The starting design is a nanobody that lies across a largely helical face of its target, a RelE/ParE family toxin from a type II toxin-antitoxin system of Campylobacterales. All structures and binding outcomes here are computed predictions, not measurements.

Target sequence: MHKILYSNQAYTDLEEAISYISKESSRNAFEYLSRYENKIELLKLNPNMGNDCKNKNIKKSCKILVHESHIIVYKVIKSKKEIFIIRIFHASVNYKNKL

Starting nanobody: EVQLVESGGGVVQPGRSLRLSCAASGFTISSYSMHWVRQAPGKGLEWIGNIFSSGITLYNPSLKSLVTISRDDSTNTLYLQMNSLRAEDTAIYYCARNVGTDPYTPFDYWGKGTLVTVSS

Structure prediction before any mutation:
């Protein structure tokens, strides 16, 4: 099972997503985070479940996984059995310009 | 069998600090995301924050400056440090484990809670 690591920016991205949802409903934020955590557990079991960034015309070595209203950008480091979460963007953001 | 037992609640004066504990048995606490939630009298559940298996923490923005979540892997114990307590912090405080295997099932393991009363 792969270990999950976060970039500093991805951690901030997740905080901002939860903060945004919390403004409308603390319960919705709680439930969103629970579903996010469960998605990450599936990712640990299936590291390649995301789409290759090449399929989205992004030149970086990465994968993209959709989770509800957000896009998780990550890469798999096979030699260390690690999944590195690079960014978490809201789906409305033109994230390709920010990679 | 998975069990979560909260402790450390009681009556405290406003402005004081309090540390709550959640003793876990039947699983390794550092392998899961662990959460603190609370329920004030007559109110719904309010999420306080979590600690991921990685050790990274997230907090409810309205509480972020007042709380700290930590864990001690050697004692398999989760902690909630609360500072500058206010009357509105009066609630039953629960720790909870995310199941982590079903994307649609919320937390299925909860402690019985510990009551914190902030009163002059």
């Amino acid at each position: 099972m792969h270990k999950i690591l976060y970039s500093n920016q991805a951690y901030t991205d997740l905080e901002e997503a939860i903060s945004y949802i919390s403004k409308e409903s603390s319960r919705n934020a709680f439930e969103y985070l629970s579903r996010y955590e469960n998605k990450i557990e599936l990712l640990k079991l299936n590291p390649n479940m995301g789409n290759d960034c090449k399929n989205k015309n992004i030149k970086k070595s990465c994968k993209i996984l959709v989770h509800e209203s957000h896009i998780i950008v990550y890469k798999v480091i096979k030699s260390k059995k690690e999944i590195f979460i690079i960014r978490i963007f809201h789906a409305s953001v033109n994230y390709k310009n920010k990679l | 069998e998975v069990q979560l037992v909260e402790s450390g609640g009681g009556v405290v004066q406003p402005g004081r600090s309090l540390r709550l504990s959640c003793a876990a048995s039947g699983f390794t606490i550092s392998s899961y995301s662990m959460h603190w939630v609370r329920q004030a009298p007559g109110k719904g559940l309010e999420w306080i924050g979590n600690i991921f298996s990685s050790g990274i923490t997230l907090y409810n923005p309205s509480l972020k400056s007042l709380v700290t979540i930590s864990r001690d892997d050697s004692t398999n114990t989760l902690y909630l440090q609360m500072n500058s307590l206010r009357a509105e912090d009066t609630a039953i405080y629960y720790c909870a484990r995310n199941v982590g295997t079903d994307p649609y099932t919320p937390f299925d393991y909860w402690g019985k809670g510990t009551l914190v009363t902030v009163s002059s």

Residues are numbered sequentially along each chain, not by an antibody scheme. The binder's framework residues Val37, Trp47 and Trp110, with Phe107 of CDR3, gather around target Phe30. From CDR2, Phe52 and Leu58 cover target Leu14 and Leu33, while Ile56 rests against target Tyr6 and Tyr11. Beside this hydrophobic surface, target Glu37 takes hydrogen bonds from binder Ser33, His35, Asn50 and Asn98. The CDR3 backbone bonds to target Asn38, and framework Lys64 forms a salt bridge with target Glu15. Each mutant is built on and compared with the best design so far, called the template.

With Ser33Lys+Thr57Leu, the predicted association with the target deteriorates. In the template, Ser33 of CDR1 hydrogen-bonds to target Glu37, and Thr57 of CDR2 bonds through its backbone to target Tyr11. The mutant cannot be placed reliably. Lysine might seem a natural partner for glutamate but may be too long for this crowded spot, though its effect cannot be separated from the leucine's.

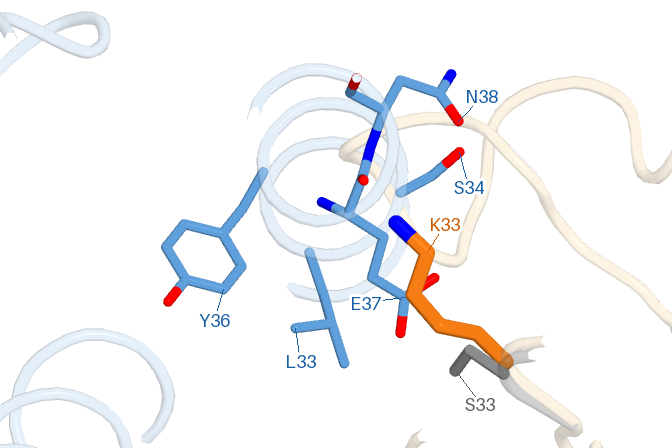
Ser33Lys overlaid on the template's pose near target Leu33, Ser34 and Glu37, with the old side chain gray, the new one orange and target residues blue. Dashes in these pictures mark polar contacts in a single prediction; the text follows the consensus of the predictions, so the two can differ.

Once Thr57Phe+Thr105Arg is made, the modelled interaction stays about as it was, and the template is kept. Phe57 retains the bond to target Tyr11, as a backbone contact can. In CDR3, Thr105 only grazes target Ser34 and Asn38, and arginine finds no lasting partner. Binder Asn50 loses its packing on target Leu33, and binder Asn98 its bond to the target Ser34 backbone, at no evident net cost.

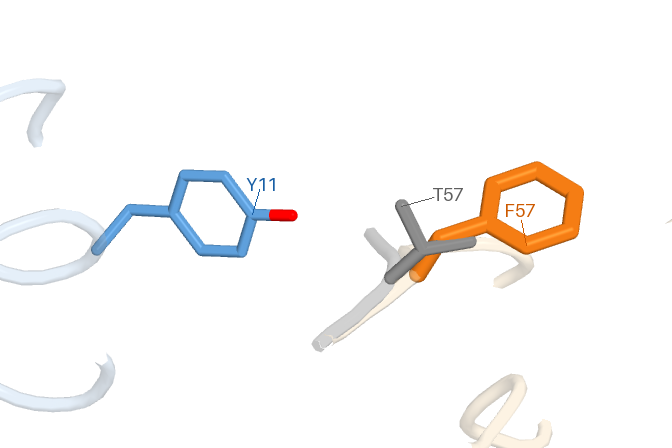
Thr57Phe beside target Tyr11.

The Ser33Gly+Pro106Thr mutant shows improved predicted binding and becomes the template. Glycine gives up the serine's hydrogen bond to target Glu37. In CDR3, where proline hardly reaches target Ser34, Thr106 packs against target Glu31 and Ser34 and makes a backbone hydrogen bond to the latter. New bonds also join binder Trp47 to target Ser26 and binder Ser53 to target Glu41. Removing the proline ring may let the loop settle onto the helix, but either substitution could be responsible.

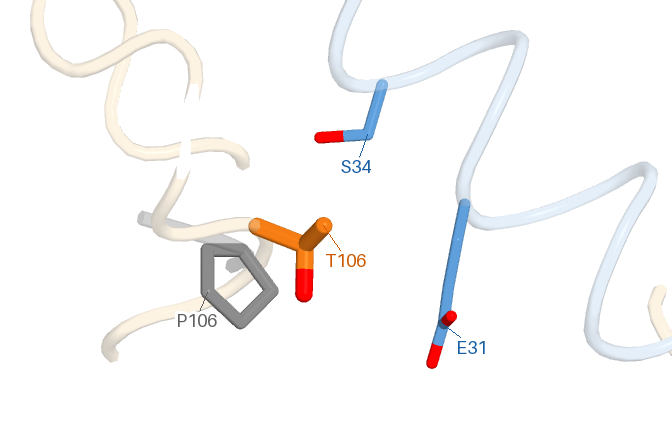
Pro106Thr with target Glu31 and Ser34.

With Asn98Asp, the computed association deteriorates sharply. Asn98 of CDR3 hydrogen-bonds to target Ser34, Glu37 and Asn38, whereas the mutant has no dependable pose. Aspartate has nearly the same shape, but it cannot donate hydrogen bonds as the amide does and brings a negative charge next to target Glu37, which probably explains the loss.

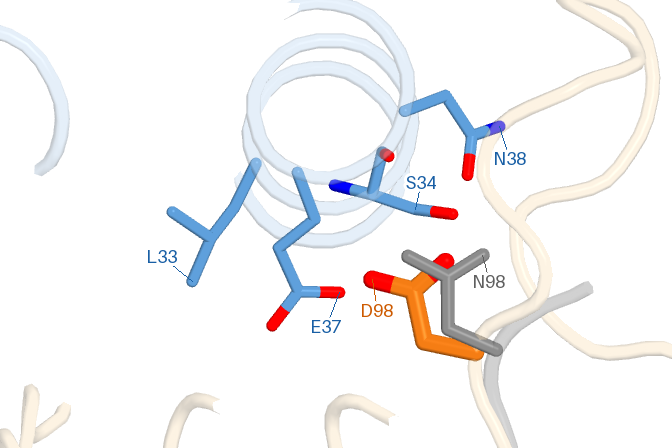
Asn98Asp overlaid on the template's pose, with target Ser34, Glu37 and Asn38.

Once Gly100Pro is made, the predicted interaction is undermined. Gly100 of CDR3 bonds through its backbone to target Asn38, and with proline no convincing complex emerges. Proline lacks a backbone NH and restricts the loop's shape, and either could disturb that contact.

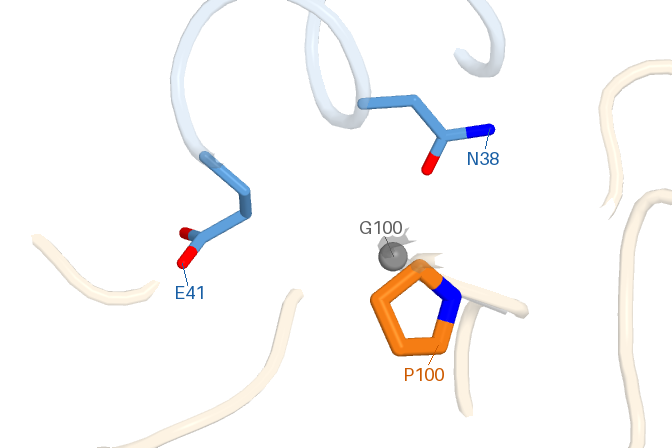
Gly100Pro near target Asn38 and Glu41.

The Gly100Leu mutant shows reduced binding in the prediction. Leucine loses the glycine's backbone bond and merely brushes target Asn38 and Glu41. Binder Val99 picks up a backbone bond to target Asn38, but binder His35 loses its packing on target Phe30. The added bulk apparently shifts the loop without finding a surface to rest on.

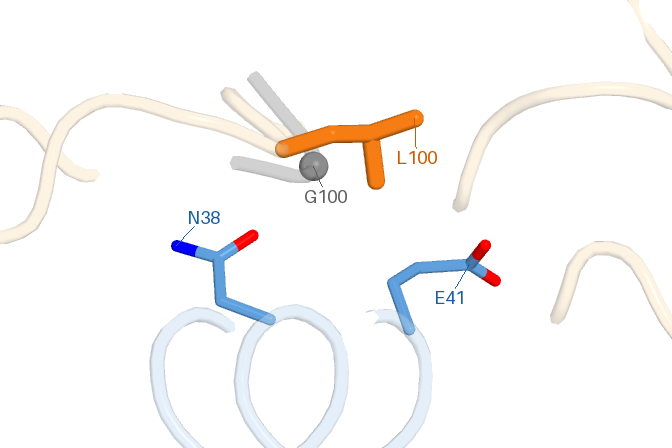
Gly100Leu near target Asn38 and Glu41.

With Phe52Tyr+Phe107Ile, the association is predicted to be far poorer. Binder Phe52 sits among target Leu14, Leu33, Tyr36 and Glu37, and binder Phe107 lies on target Phe30 and Ser34. The mutant's placement is too uncertain to show new contacts. Burying a hydroxyl at the mostly nonpolar site of Phe52 may be costly, but the isoleucine could contribute too.

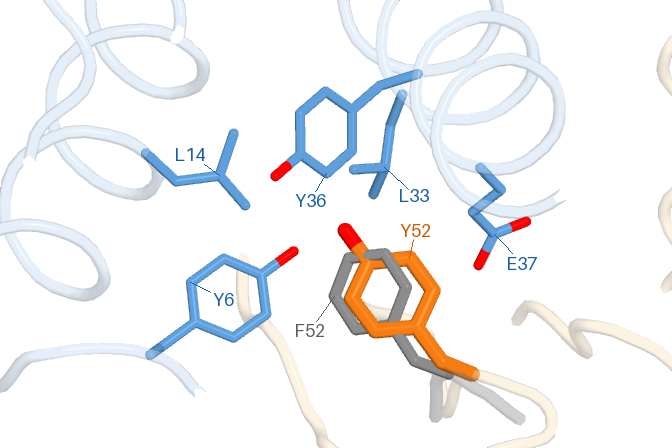
Phe52Tyr among target Tyr6, Leu14, Leu33, Tyr36 and Glu37.

Once Phe52Val+Asn98Thr is made, the modelled interaction is severely undermined, leaving no trustworthy pose. Both replacements are short and branched. Valine probably cannot fill the ring's space against target Leu33 and Tyr36, and threonine is unlikely to reproduce the amide's bonds to target Ser34, Glu37 and Asn38. Their shares of the loss are unknown.

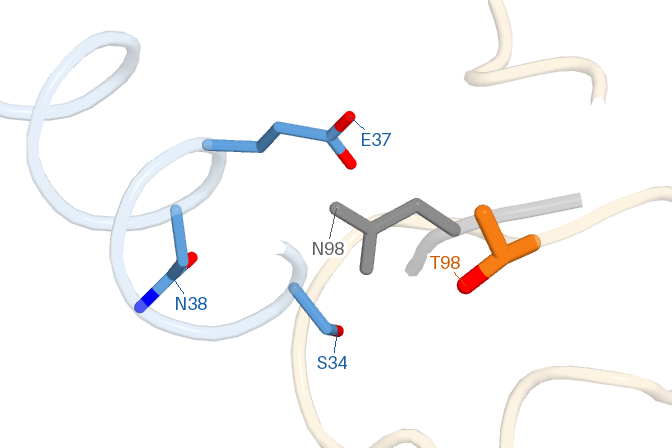
Asn98Thr facing target Ser34, Glu37 and Asn38.

The Phe52Asn mutant shows reduced predicted binding. Of the ring's packing on target Leu14, Leu33, Tyr36 and Glu37, only a faint touch on the glutamate remains. Binder His35 and Val37 also come away from target Phe30, and binder Asn50 from target Leu33. This lone substitution suggests that the ring helps seat the wider hydrophobic interface.

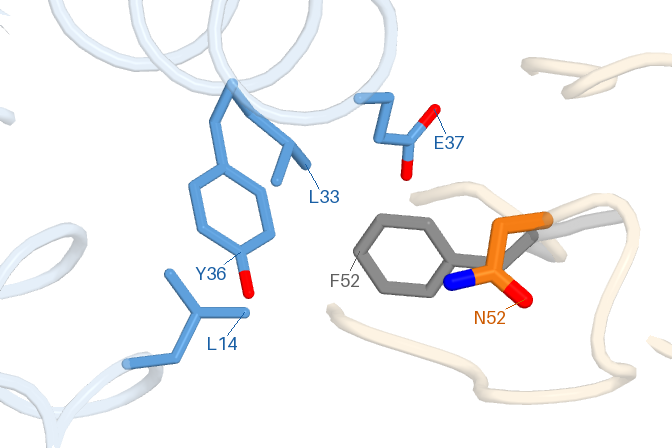
Phe52Asn with target Leu14, Leu33, Tyr36 and Glu37.

With Asn50Leu+Asn98Gln, the computed association deteriorates greatly, and the binder finds no well-defined position. Both asparagines hydrogen-bond to target Glu37 in the template. Leucine in CDR2 cannot do so, and glutamine carries its amide one carbon farther out. The network may depend on reach as well as polarity, although neither change is tested alone.

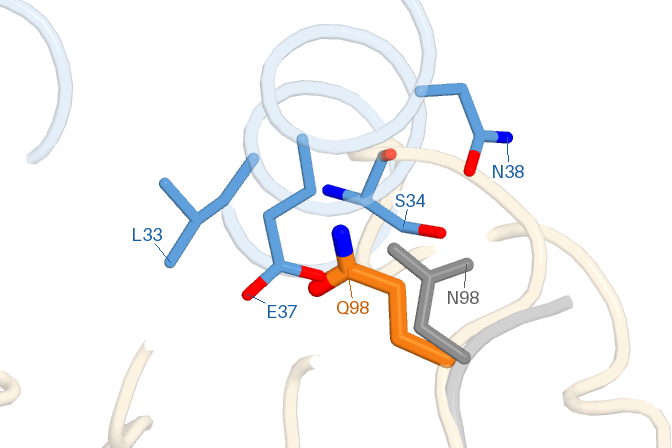
Asn98Gln overlaid on the template's pose, with target Ser34, Glu37 and Asn38.

Once Pro103Asp is made, the predicted interaction weakens and the pose becomes uncertain. Pro103 of CDR3 only skims target Arg35 and Asn38, so its contacts do not explain the result. Its rigidity may help shape the loop.

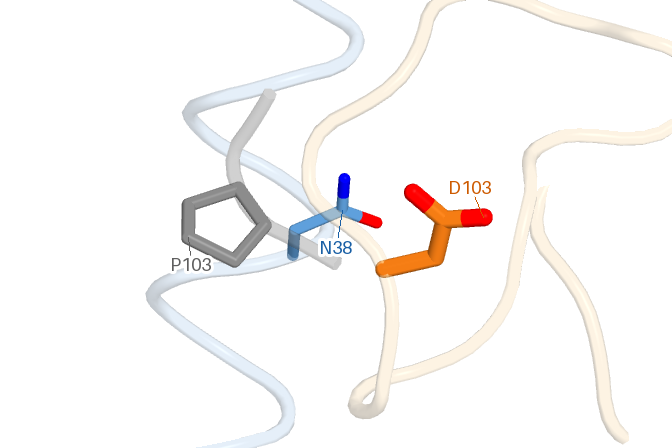
Pro103Asp overlaid on the template's pose beside target Asn38.

The Asp108Phe mutant shows improved modelled binding and is carried forward. Asp108 of CDR3 has no stable partner on the target, whereas phenylalanine packs against target Phe30 and Ser34, plausibly extending the aromatic cluster there. Binder Pro61 gains packing on target Ser22, and binder Pro103 on target Lys39. These gains appear to outweigh binder Asn98 losing some contact with target Ser34 and Glu37.

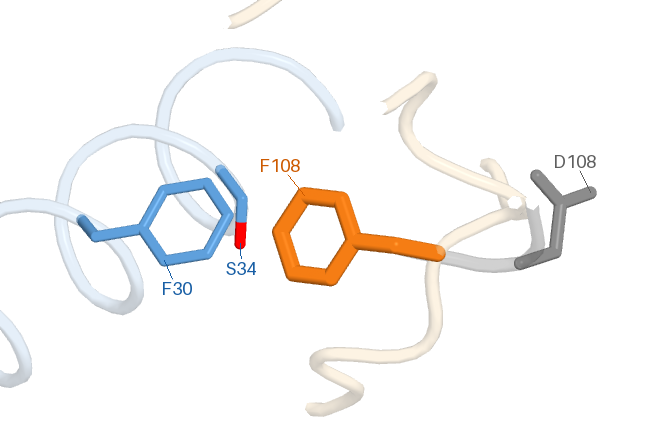
Asp108Phe with target Phe30 and Ser34.

With Thr57Glu+Gly100Ile, the predicted association improves, and both substitutions enter the template. Glu57 keeps the backbone bond to target Tyr11. Gly100 by now scarcely meets target Asn38, while isoleucine lies against target Glu37 and Glu41. Hydrogen bonds to target Glu37 rearrange, with binder His35 and Asn50 letting go and the binder Gly33 backbone joining in. Isoleucine's earlier branching may fit where leucine did not, but the template has changed since then, and Glu57 may also contribute.

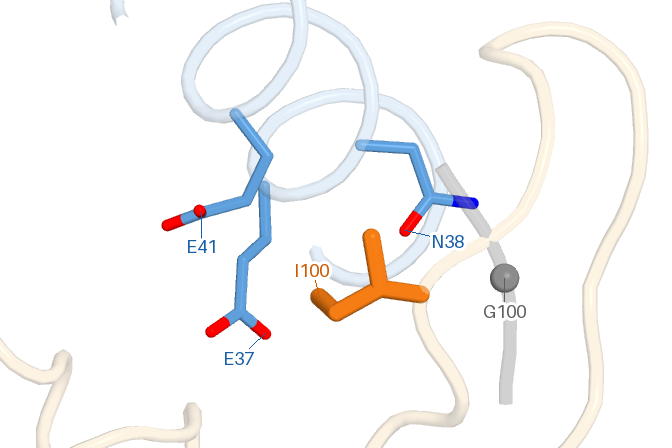
Gly100Ile with target Glu37, Asn38 and Glu41.

Once Tyr32Phe+Ser53Lys is made, the computed interaction is badly undermined. Residue 32 of CDR1 has only marginal contact with target Glu37 in either form. Ser53 of CDR2 lightly touches target Glu41 and Lys44. Lysine gains a salt bridge to the former and a backbone bond to target Glu37, yet brings its positive charge close to target Lys44. Repulsion may outweigh the new bonds, though losing the tyrosine hydroxyl could also matter.

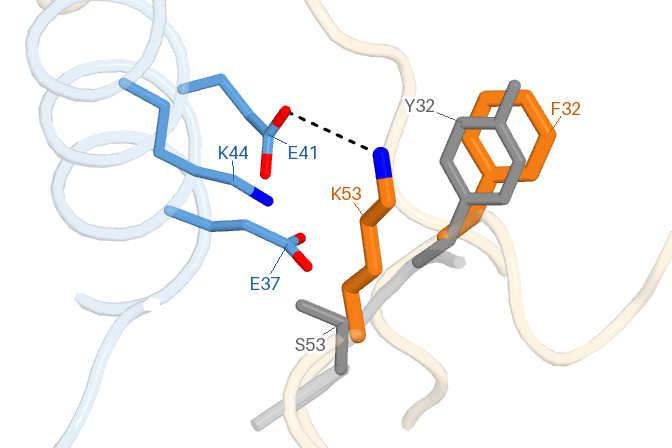
Ser53Lys and Tyr32Phe with target Glu37, Glu41 and Lys44.

The Ser54Leu+Phe107Tyr mutant shows greatly reduced predicted binding. In CDR2, leucine turns a glancing contact with target Ile4 into packing, while tyrosine loses the slight touch that Phe107 still has on target Ser34. Binder Gly33, Asn98 and Ile100 all lose contacts with target Glu37, although binder His35 regains its bond there. Disturbance of this polar centre may cost more than the new contacts return, and neither substitution can be singled out.

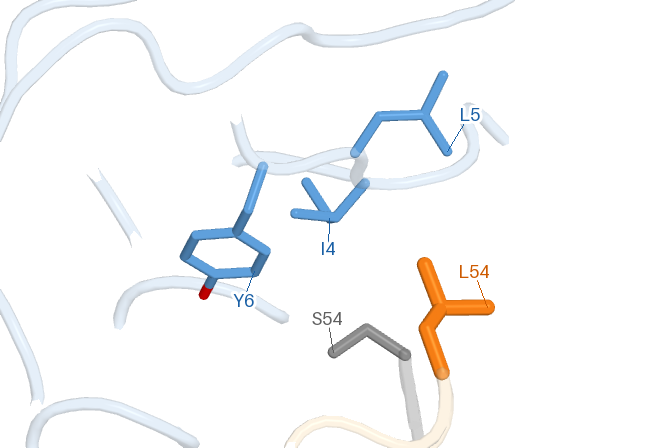
Ser54Leu beside target Ile4, Leu5 and Tyr6.

With Phe107Ser, the modelled association improves, giving a new template. Both residues make only slight contact with target Ser34, so the contacts offer no explanation. With binder Phe108 now on target Phe30, the ring at 107 may be redundant, and a small residue may ease crowding in the loop.

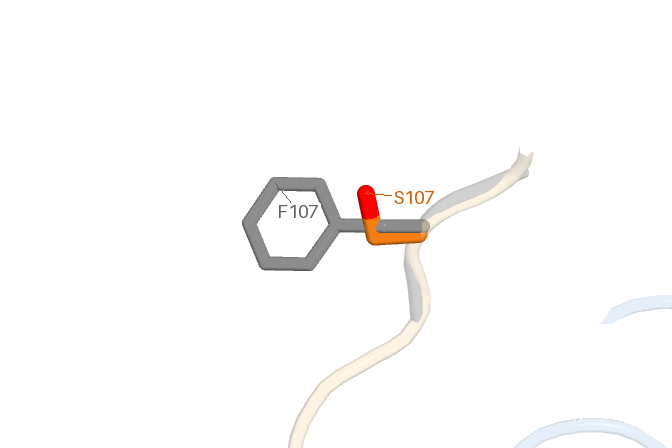
Phe107Ser, with no target residue near enough to draw.

Once Val99Ile is made, the predicted interaction is essentially preserved, and the template keeps its valine. Either side chain at this CDR3 position just grazes target Asn38, so the extra carbon seems to have nothing to engage.

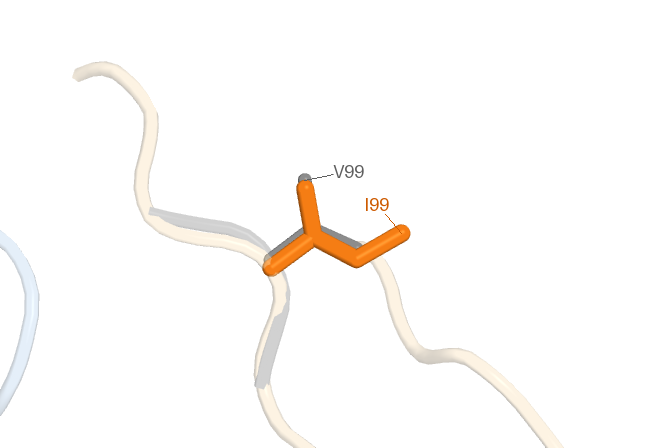
Val99Ile, with no target residue within drawing range.

The best design is Ser33Gly+Thr57Glu+Gly100Ile+Pro106Thr+Phe107Ser+Asp108Phe. It is predicted to bind far better than the starting nanobody, through a confidently modelled interface.

Final sequence: EVQLVESGGGVVQPGRSLRLSCAASGFTISSYGMHWVRQAPGKGLEWIGNIFSSGIELYNPSLKSLVTISRDDSTNTLYLQMNSLRAEDTAIYYCARNVITDPYTTSFYWGKGTLVTVSS

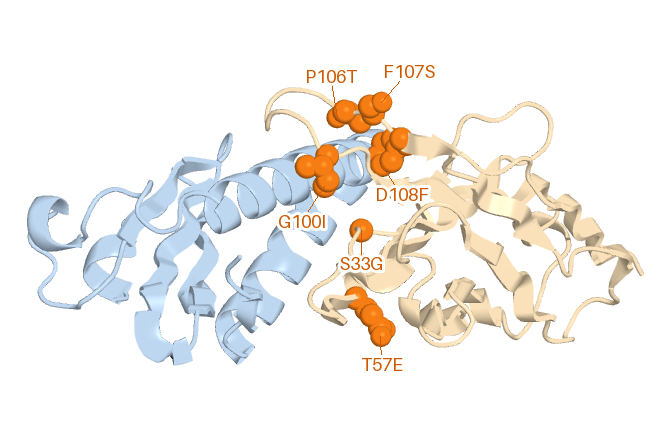
The whole final complex, with the target pale blue, the binder pale orange and side chains that differ from the start as orange spheres.

The predictions favor a binder that covers the target's hydrophobic surface while supplying hydrogen bonds beside it. Target Phe30 takes aromatic and nonpolar partners, here binder Val37, Trp47, Phe108 and Trp110. Around target Leu33, binder Leu58 adds cover, and Phe52 fares better than any mutant replacing it. Target Ser34, Glu37 and Asn38 are best served by the short neutral amide of binder Asn98.

Elsewhere in the binder, the models favor serine at 107 once phenylalanine occupies 108. They also favor glycine at 33 with threonine at 106, and glutamate at 57 with isoleucine at 100, though only as tested pairs. They argue against an acid at 98 or 103, a small polar residue at 52, and proline or leucine at 100. Less certainly, they disfavor lysine at binder 33 or 53, even with a target glutamate close by.